# Shaping a nanobody against a bacterial DUF1801 protein

A tyrosine on a β-strand, followed directly by an arginine in a loop, marks the site studied here on a bacterial DUF1801 domain-containing protein. The site also takes in neighbouring loop and helical surface. All structures and binding changes below are computational predictions, not experimental observations.

Target sequence: MTDNQKTDVDAFLRDTQLVSPENHALIIAIRDMFRKADASFGETIKYGGLVFMSGKDLVGGIFVYRKHLSIEFSVGAGFADPDGFLEGKGKHRRHLKIRTMADLEAKKVATYIAQTVPETGAP

Starting nanobody: QVQLQESGGGLVQPGGSLRLSCSASGSFTSKFRSGWYRQALGKQRELVANIEDDGTIMYIDSVKGRFTISRDNAKNMVYLQMNSLKPEDTAVYFCNAIVFDIRNPELLGFYWGQGTQVTVSS

Backbone model:
């Protein structure tokens, strides 16, 4: 993560705290889940949201919308989703809508974030 | 690229009035929340007033009845009329916009002006 990218993420988090302390708390919690899944994820700001990078590949992100947060997964269409919590109709992208801290557990967010980490194994 | 610019700050005596303006230059959308924030010397930046794209307004208690926020979506302008000014209102005032228009993803995010100084002094 470059100094400029770190500065952008820090500014985003400060702006979020000023505008919505509730959204700030959610973003910190979700960011911690991504970091636990893979400590090597890069962080940067794209499209007004905090995105997580595996090398040059954007694997997911947190976006603040008017009435909710969206946790986006670039290849979420390939995720296991036994409870049907993932939303979206695009070819690859899926998302989770988050409104409260309780939604993080209720929608099993950590289990979807864990699926952003590639597995090693035989073809 | 969108830039916000504040104007209308200045020096005024207690009880006086000022009108702040915030203009957006470049491509912009009406689908944004806007607000005025202020930062007094040695303090953190704080919200003063918000106005939603649907016209919903919020003020902090210390300015209710004295300040009025409004917007003109056709001109991409947001205004703060400040009446009955007090020394405690002295601060740099920042215009802000939060764009929610998912149909224009390159515009999403937070935008800040550079600020305009308001000084209320006898």
């Amino acid at each position: 993560m470059t100094d400029n990218q770190k500065t952008d993420v820090d500014a985003f988090l400060r702006d979020t705290q000023l505008v919505s302390p509730e959204n700030h708390a959610l973003i910190i919690a979700i960011r911690d889940m991504f970091r636990k899944a893979d400590a090597s994820f890069g962080e940067t700001i794209k499209y007004g949201g905090l995105v997580f990078m595996s090398g040059k590949d954007l694997v997911g992100g947190i976006f603040v919308y008017r009435k909710h947060l969206s946790i986006e997964f670039s290849v979420g269409a390939g995720f296991a989703d036994p409870d049907g919590f993932l939303e979206g109709k695009g070819k690859h992208r899926r998302h989770l809508k988050i409104r409260t801290m309780a939604d993080l557990e209720a929608k099993k967010v950590a289990t979807y974030i864990a699926q952003t980490v590639p597995e090693t194994g035989a073809p | 690229q969108v830039q916000l610019q504040e104007s209308g700050g200045g020096l005024v005596q207690p009880g006086g009035s000022l009108r702040l303006s915030c203009s957006a230059s470049g491509s912009f959308t009406s689908k944004f929340r806007s607000g005025w924030y202020r930062q007094a010397l040695g303090k953190q930046r704080e919200l003063v007033a918000n106005i939603e794209d649907d016209g919903t307004i919020m003020y902090i208690d210390s300015v209710k009845g004295r300040f009025t926020i409004s917007r003109d979506n056709a001109k991409n302008m947001v205004y703060l009329q400040m009446n009955s000014l007090k020394p405690e209102d002295t601060a740099v005032y920042f215009c802000n916009a939060i764009v929610f228009d998912i149909r224009n993803p390159e515009l999403l995010g937070f935008y800040w002006g550079q600020g305009t100084q308001v000084t209320v002094s006898s």

Numbering is sequential along each chain, without an antibody numbering scheme. At the start, the binder's Glu52 and Asp53 form salt bridges with target Arg66, while its Phe100 and Ile102 rest against target Tyr65. Binder Arg45, Ile98, Phe110 and Trp112 meet the helical surface. Each round modifies the parent, meaning the best design so far, and is compared with it.

## Round 1

With threonine in place of the binder's Ile57, predicted affinity is essentially unchanged. Neither side chain at this CDR2 position makes steady contact with the target, which probably explains why a smaller, polar residue matters so little. The starting design remains the parent.

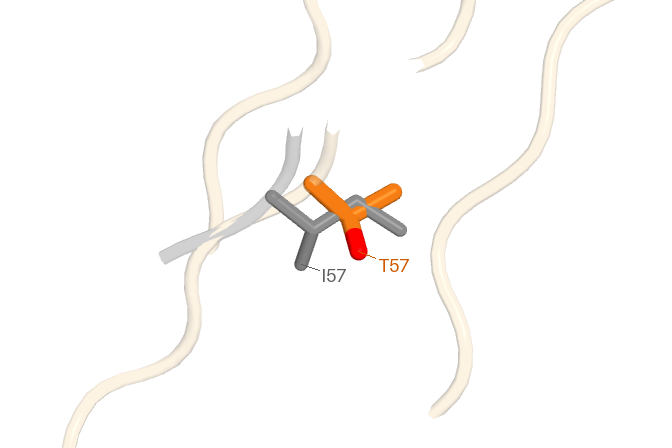
Threonine in place of Ile57, with the old side chain gray and the new one orange; target residues, blue in these close-ups, are too distant to appear here. In every panel, a dashed line is a polar contact in that particular model; the text follows the consensus of the predictions, so the two can differ.

## Round 2

Arginine in place of Leu107, in the binder's CDR3, decreases predicted affinity sharply. The leucine has no stable contact to lose, yet the variant cannot be placed reliably on the target. The contacts leave this unexplained, and the replacement is set aside.

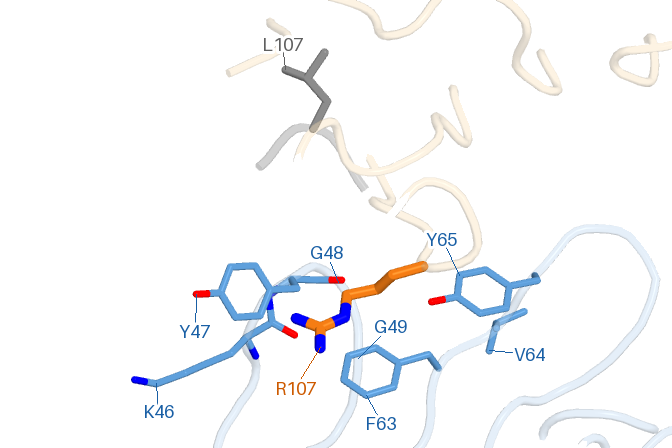
Arginine in place of Leu107, laid onto the parent's pose, with target Lys46 to Gly49 and Phe63 to Tyr65.

## Round 3

Methionine in place of CDR3's Phe110 brings a large decrease in predicted affinity. The parent's ring lies against target Phe12, Asp15, Thr16 and Val19, whereas the variant finds no convincing binding mode. In this parent, a slender, flexible chain may be a poor substitute for a broad ring. The parent stands.

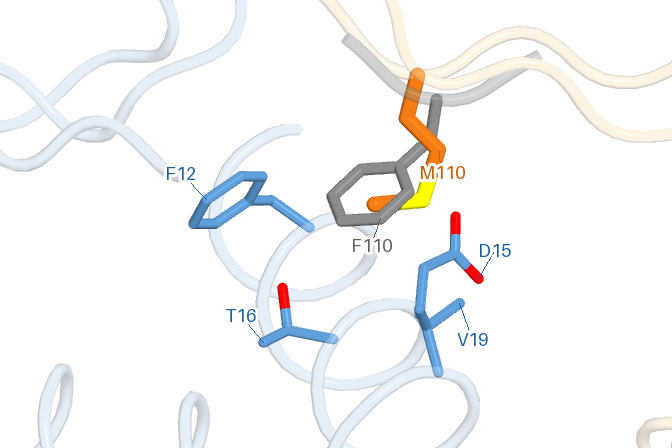
Methionine in place of Phe110, beside target Phe12, Asp15, Thr16 and Val19.

## Round 4

When glutamine stands in place of Gly109 in CDR3, predicted affinity decreases. The glycine only grazes target Gly48, and the variant's position on the target is uncertain. A flexible polar side chain may gain little at this spot. The replacement is dropped.

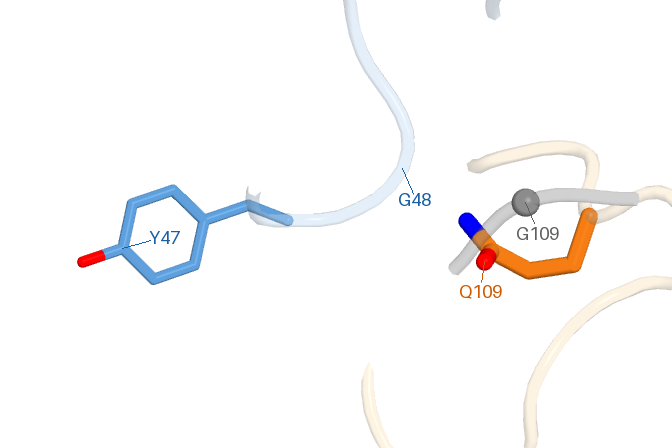
Glutamine in place of Gly109, near target Tyr47 and Gly48.

## Round 5

This round combines arginine in place of Leu107 with methionine in place of Phe110. Predicted affinity increases greatly, and the variant becomes the parent.

The binder shifts on the target. Its Arg107 now lies against target Phe63 and Tyr65 and forms a salt bridge with Glu72. Arginine suits such a site because it can stack on aromatic rings while offering its charge to a carboxylate. Met110 keeps contact with target Asp15 and Val19.

Elsewhere, binder Phe100 and Ile102 leave target Tyr65, and Glu106 moves against it. Binder Phe32 meets target Arg66, and Leu108 makes a backbone-to-backbone hydrogen bond with target Val64. Each replacement alone was unfavourable, so the gain belongs to the pair, probably because together they permit the new pose.

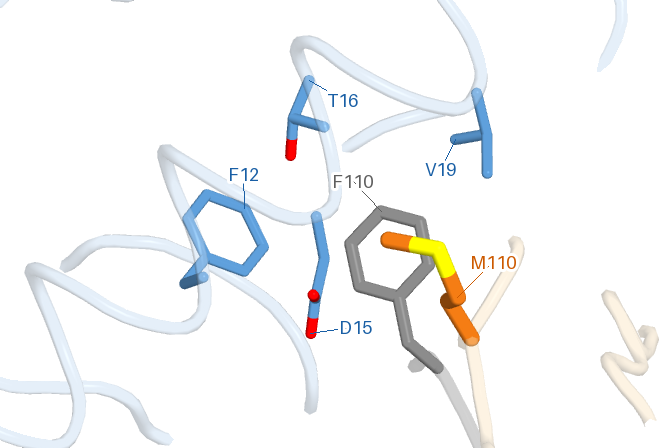
Methionine in place of Phe110, with target Phe12, Asp15, Thr16 and Val19.

## Round 6

Aspartate in place of Glu106 shortens a CDR3 side chain, and predicted affinity decreases steeply. Both acids touch target Tyr65, and binder Leu108 even gains contact with target Arg66, so the contacts do not account for the loss. Glutamate stays.

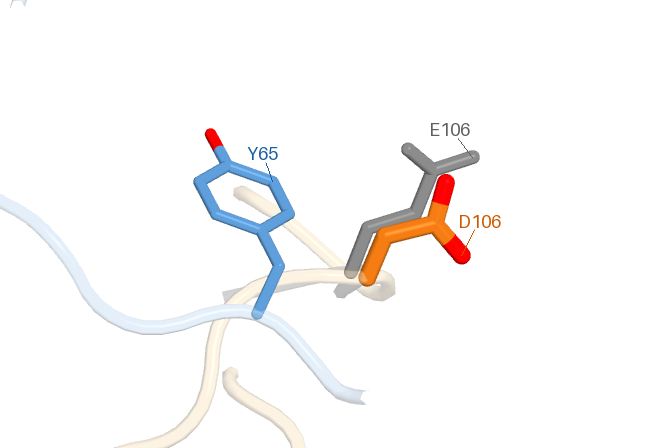
Aspartate in place of Glu106, next to target Tyr65.

## Round 7

In CDR1, phenylalanine in place of Arg33 produces a large decrease in predicted affinity. The arginine only brushes target Val19, but without it no dependable pose emerges. Its charge or hydrogen bonding may matter more than that light contact suggests. The parent is unchanged.

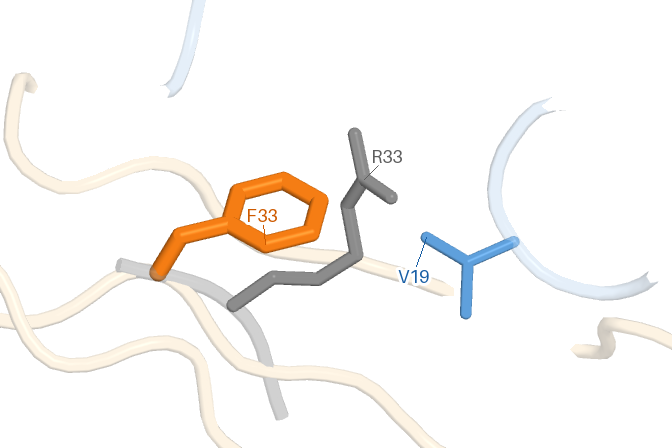
Phenylalanine in place of Arg33, near target Val19.

## Round 8

With tryptophan in place of the binder's Arg33, predicted affinity decreases markedly. The faint contact with target Val19 again gives way to an uncertain pose. Neither aromatic residue seems able to supply what the long, positively charged chain does, and arginine is retained.

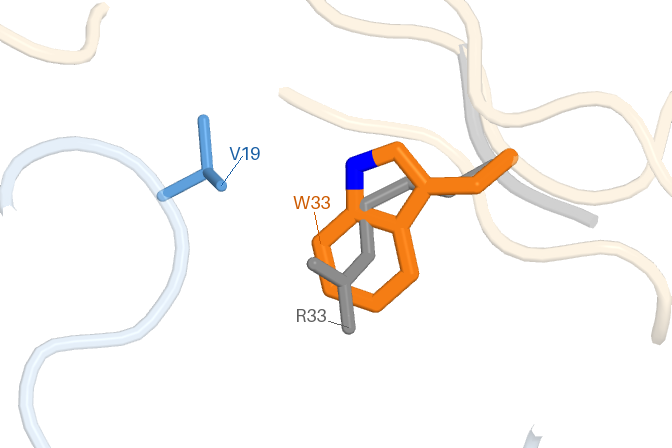
Tryptophan in place of Arg33, laid onto the parent's pose, near target Val19.

## Round 9

Leucine in place of Asp53, in CDR2, decreases predicted affinity. The aspartate forms a salt bridge with target Arg66, which the leucine scarcely reaches. Binder Leu108 picks up contact with that arginine, but this apparently cannot make up for the lost charge pair. Asp53 stays.

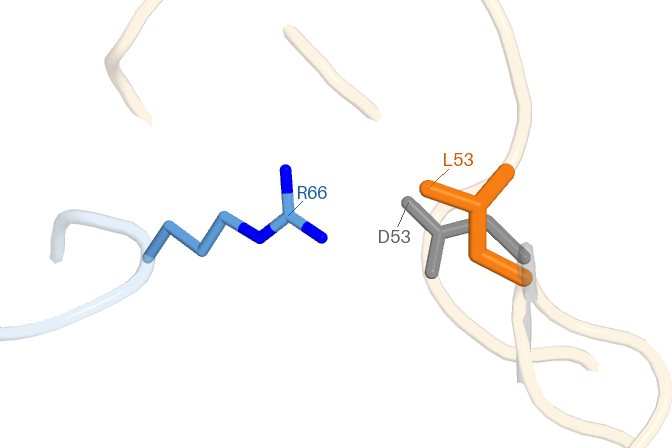
Leucine in place of Asp53, beside target Arg66.

## Round 10

CDR3 receives serine in place of Asn96 and leucine in place of Arg107. The result is a large decrease in predicted affinity, and neither replacement is kept.

The parent's Asn96 is only in marginal contact with target Val19, whereas Arg107 engages Phe63, Tyr65 and Glu72. The variant has no well-defined pose. Losing the arginine is a plausible cause, since Leu107 with Met110 also fared badly in round 3, but the serine's share is unknown.

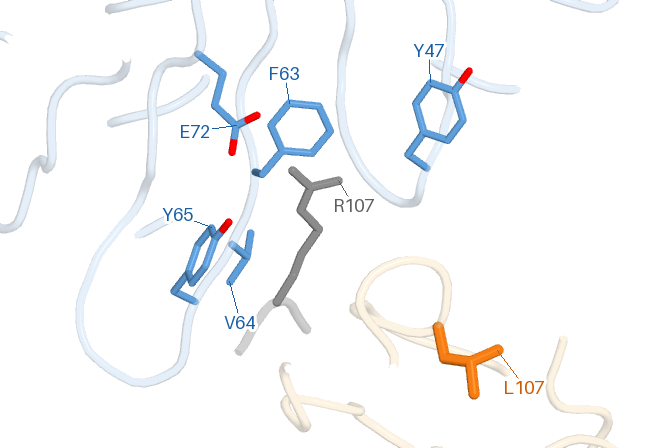
Leucine in place of Arg107, laid onto the parent's pose, with target Tyr47, Phe63, Val64, Tyr65 and Glu72.

## Round 11

With leucine in place of Ile98 in CDR3, predicted affinity increases. The isoleucine has no steady target contact in the current parent, while the leucine settles against target Val19. Binder Arg33 also gains a hydrogen bond to that valine's backbone. Leucine branches farther from the main chain, which may bring its methyl groups within reach. This variant is the new parent.

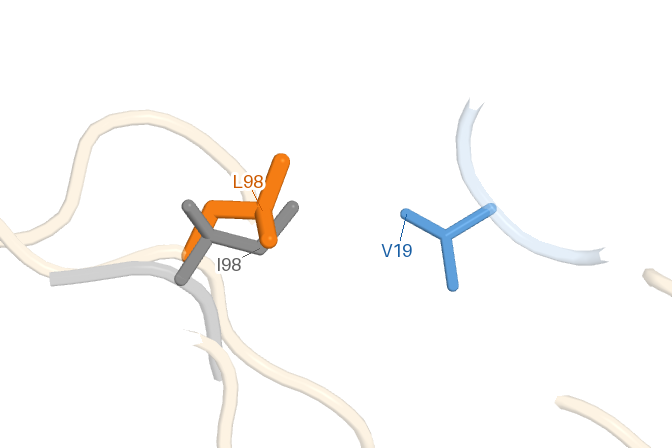
Leucine in place of Ile98, beside target Val19.

## Round 12

Isoleucine in place of Asn104 accompanies proline in place of Arg107, both in CDR3, and predicted affinity decreases strongly. The asparagine's hydrogen bond to target Tyr65 disappears, and the isoleucine makes no lasting contact. Proline still touches target Phe63 and Tyr65 but cannot form the salt bridge with Glu72. Binder Leu108 also loses its packing against target Val64.

The lost polar interactions probably matter, though the two replacements cannot be judged separately. Both are discarded.

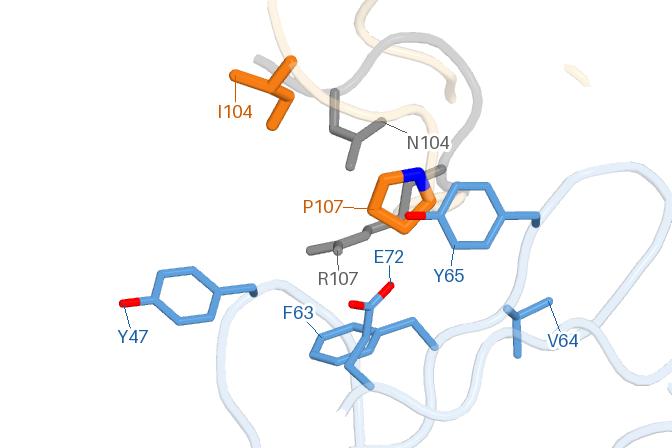
Proline in place of Arg107 and isoleucine in place of Asn104, with target Tyr47, Phe63, Val64, Tyr65 and Glu72.

## Round 13

A large decrease in predicted affinity follows from glutamate in place of the binder's Met110. The methionine sits against target Asp15 and Val19, and the variant cannot be positioned with confidence. A carboxylate here would probably be repelled by the aspartate and poorly solvated beside the valine. Methionine remains.

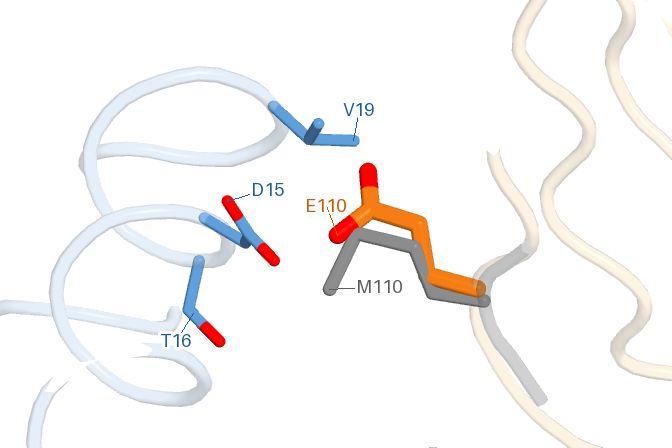
Glutamate in place of Met110, laid onto the parent's pose, with target Asp15, Thr16 and Val19.

## Round 14

Serine in place of the binder's Arg33 decreases predicted affinity substantially. In this parent the arginine hydrogen-bonds to the backbone of target Val19, and the serine variant lacks a reliable pose. Small and bulky substitutes have now both been unfavourable, suggesting a need for arginine's combination of reach, charge and hydrogen bonding. The parent is kept.

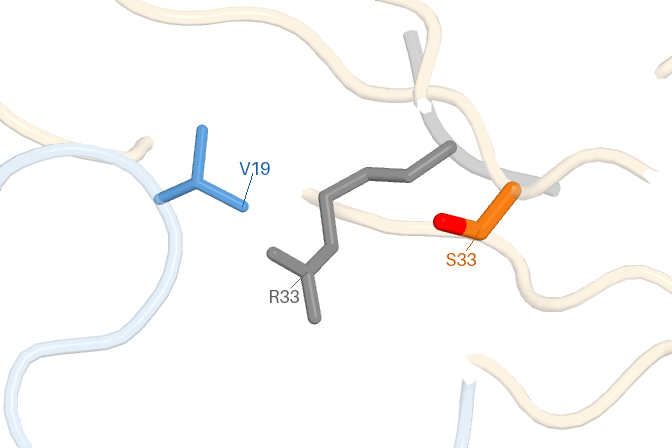
Serine in place of Arg33, near target Val19.

## Round 15

Phenylalanine in place of CDR3's Gly109 increases predicted affinity. The glycine makes no consistent contact, whereas the ring lies against target Tyr47 and Gly48. Binder Arg107 also gains hydrogen bonds to target Tyr65 and the backbone of Tyr47.

A target glycine leaves its backbone exposed, which plausibly suits a flat ring better than the glutamine of round 4, although that was tested in a different parent. The variant is carried forward.

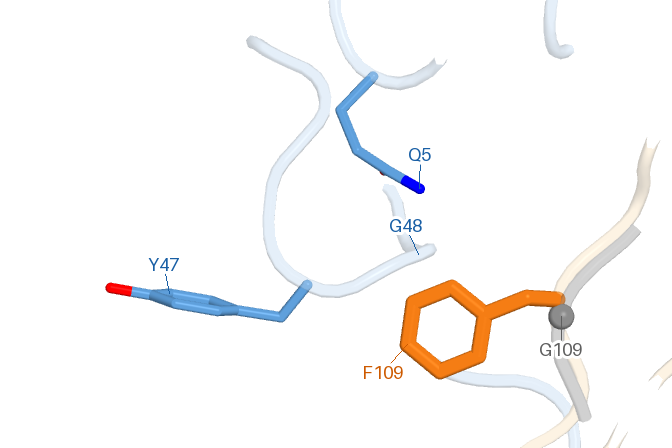
Phenylalanine in place of Gly109, with target Gln5, Tyr47 and Gly48.

## Round 16

With lysine in place of Leu108 in CDR3, predicted affinity decreases sharply. The leucine rests on target Val64 and Tyr65 and shares a backbone hydrogen bond with Val64, while the variant yields no trustworthy pose. Lysine could in principle keep that bond, so poorer packing or a positive charge near target Arg66 is a likelier cause. Leucine stays.

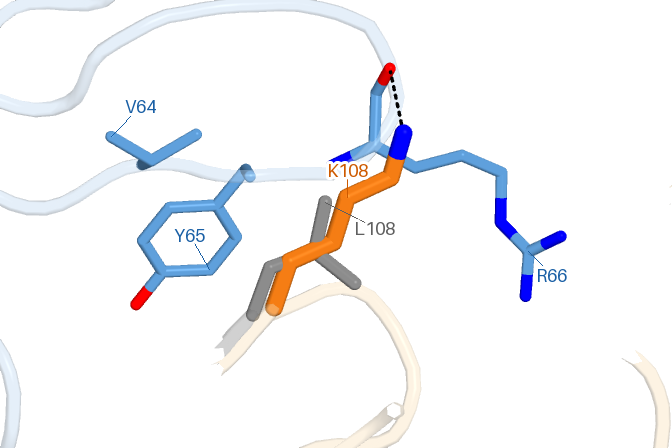
Lysine in place of Leu108, with target Val64, Tyr65 and Arg66.

## What the target wants from a binder

The best design overall is the one from round 15, carrying Leu98, Arg107, Phe109 and Met110. Its predicted affinity is far higher than that of the starting design, and its interface is modelled with confidence.

Final nanobody: QVQLQESGGGLVQPGGSLRLSCSASGSFTSKFRSGWYRQALGKQRELVANIEDDGTIMYIDSVKGRFTISRDNAKNMVYLQMNSLKPEDTAVYFCNALVFDIRNPERLFMYWGQGTQVTVSS

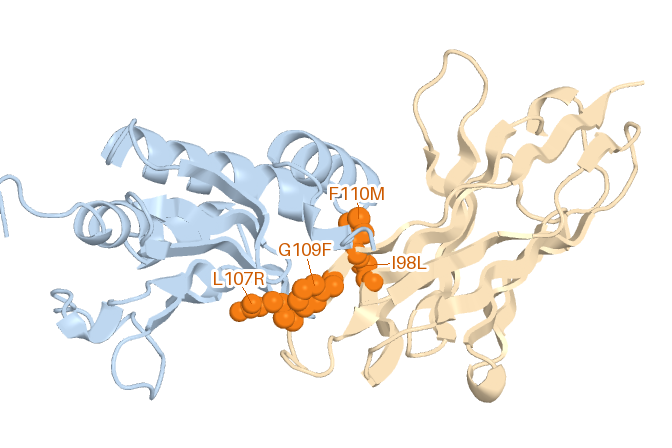
The final complex, with the target pale blue, the binder pale orange and the side chains that differ from the start as orange spheres.

Along the target's strands, the predictions favor binder Arg107 spanning Phe63, Tyr65 and Glu72, introduced together with Met110. Beside it, they favor a full-length glutamate at 106 against Tyr65 and a hydrophobic leucine at 108, whose backbone pairs with Val64.

In the target's loops, they favor an aromatic ring at binder position 109 over Tyr47 and Gly48. Target Arg66 is best served by an acid at 53, with binder Phe32 and Phe100 alongside.

On the helical surface, they favor nonpolar Leu98 and Met110 against target Val19, with binder Arg33 retained nearby. Framework residues Tyr37, Arg45 and Trp112, none of them varied here, complete the contact with target Asp15, Leu18 and Val19.

The predictions argue against an acid at binder position 110, lysine at 108, a shorter acid at 106, or giving up the charges at 33, 53 and 107. They also favor judging nearby replacements in combination, since two that are unfavourable separately can support a better pose together.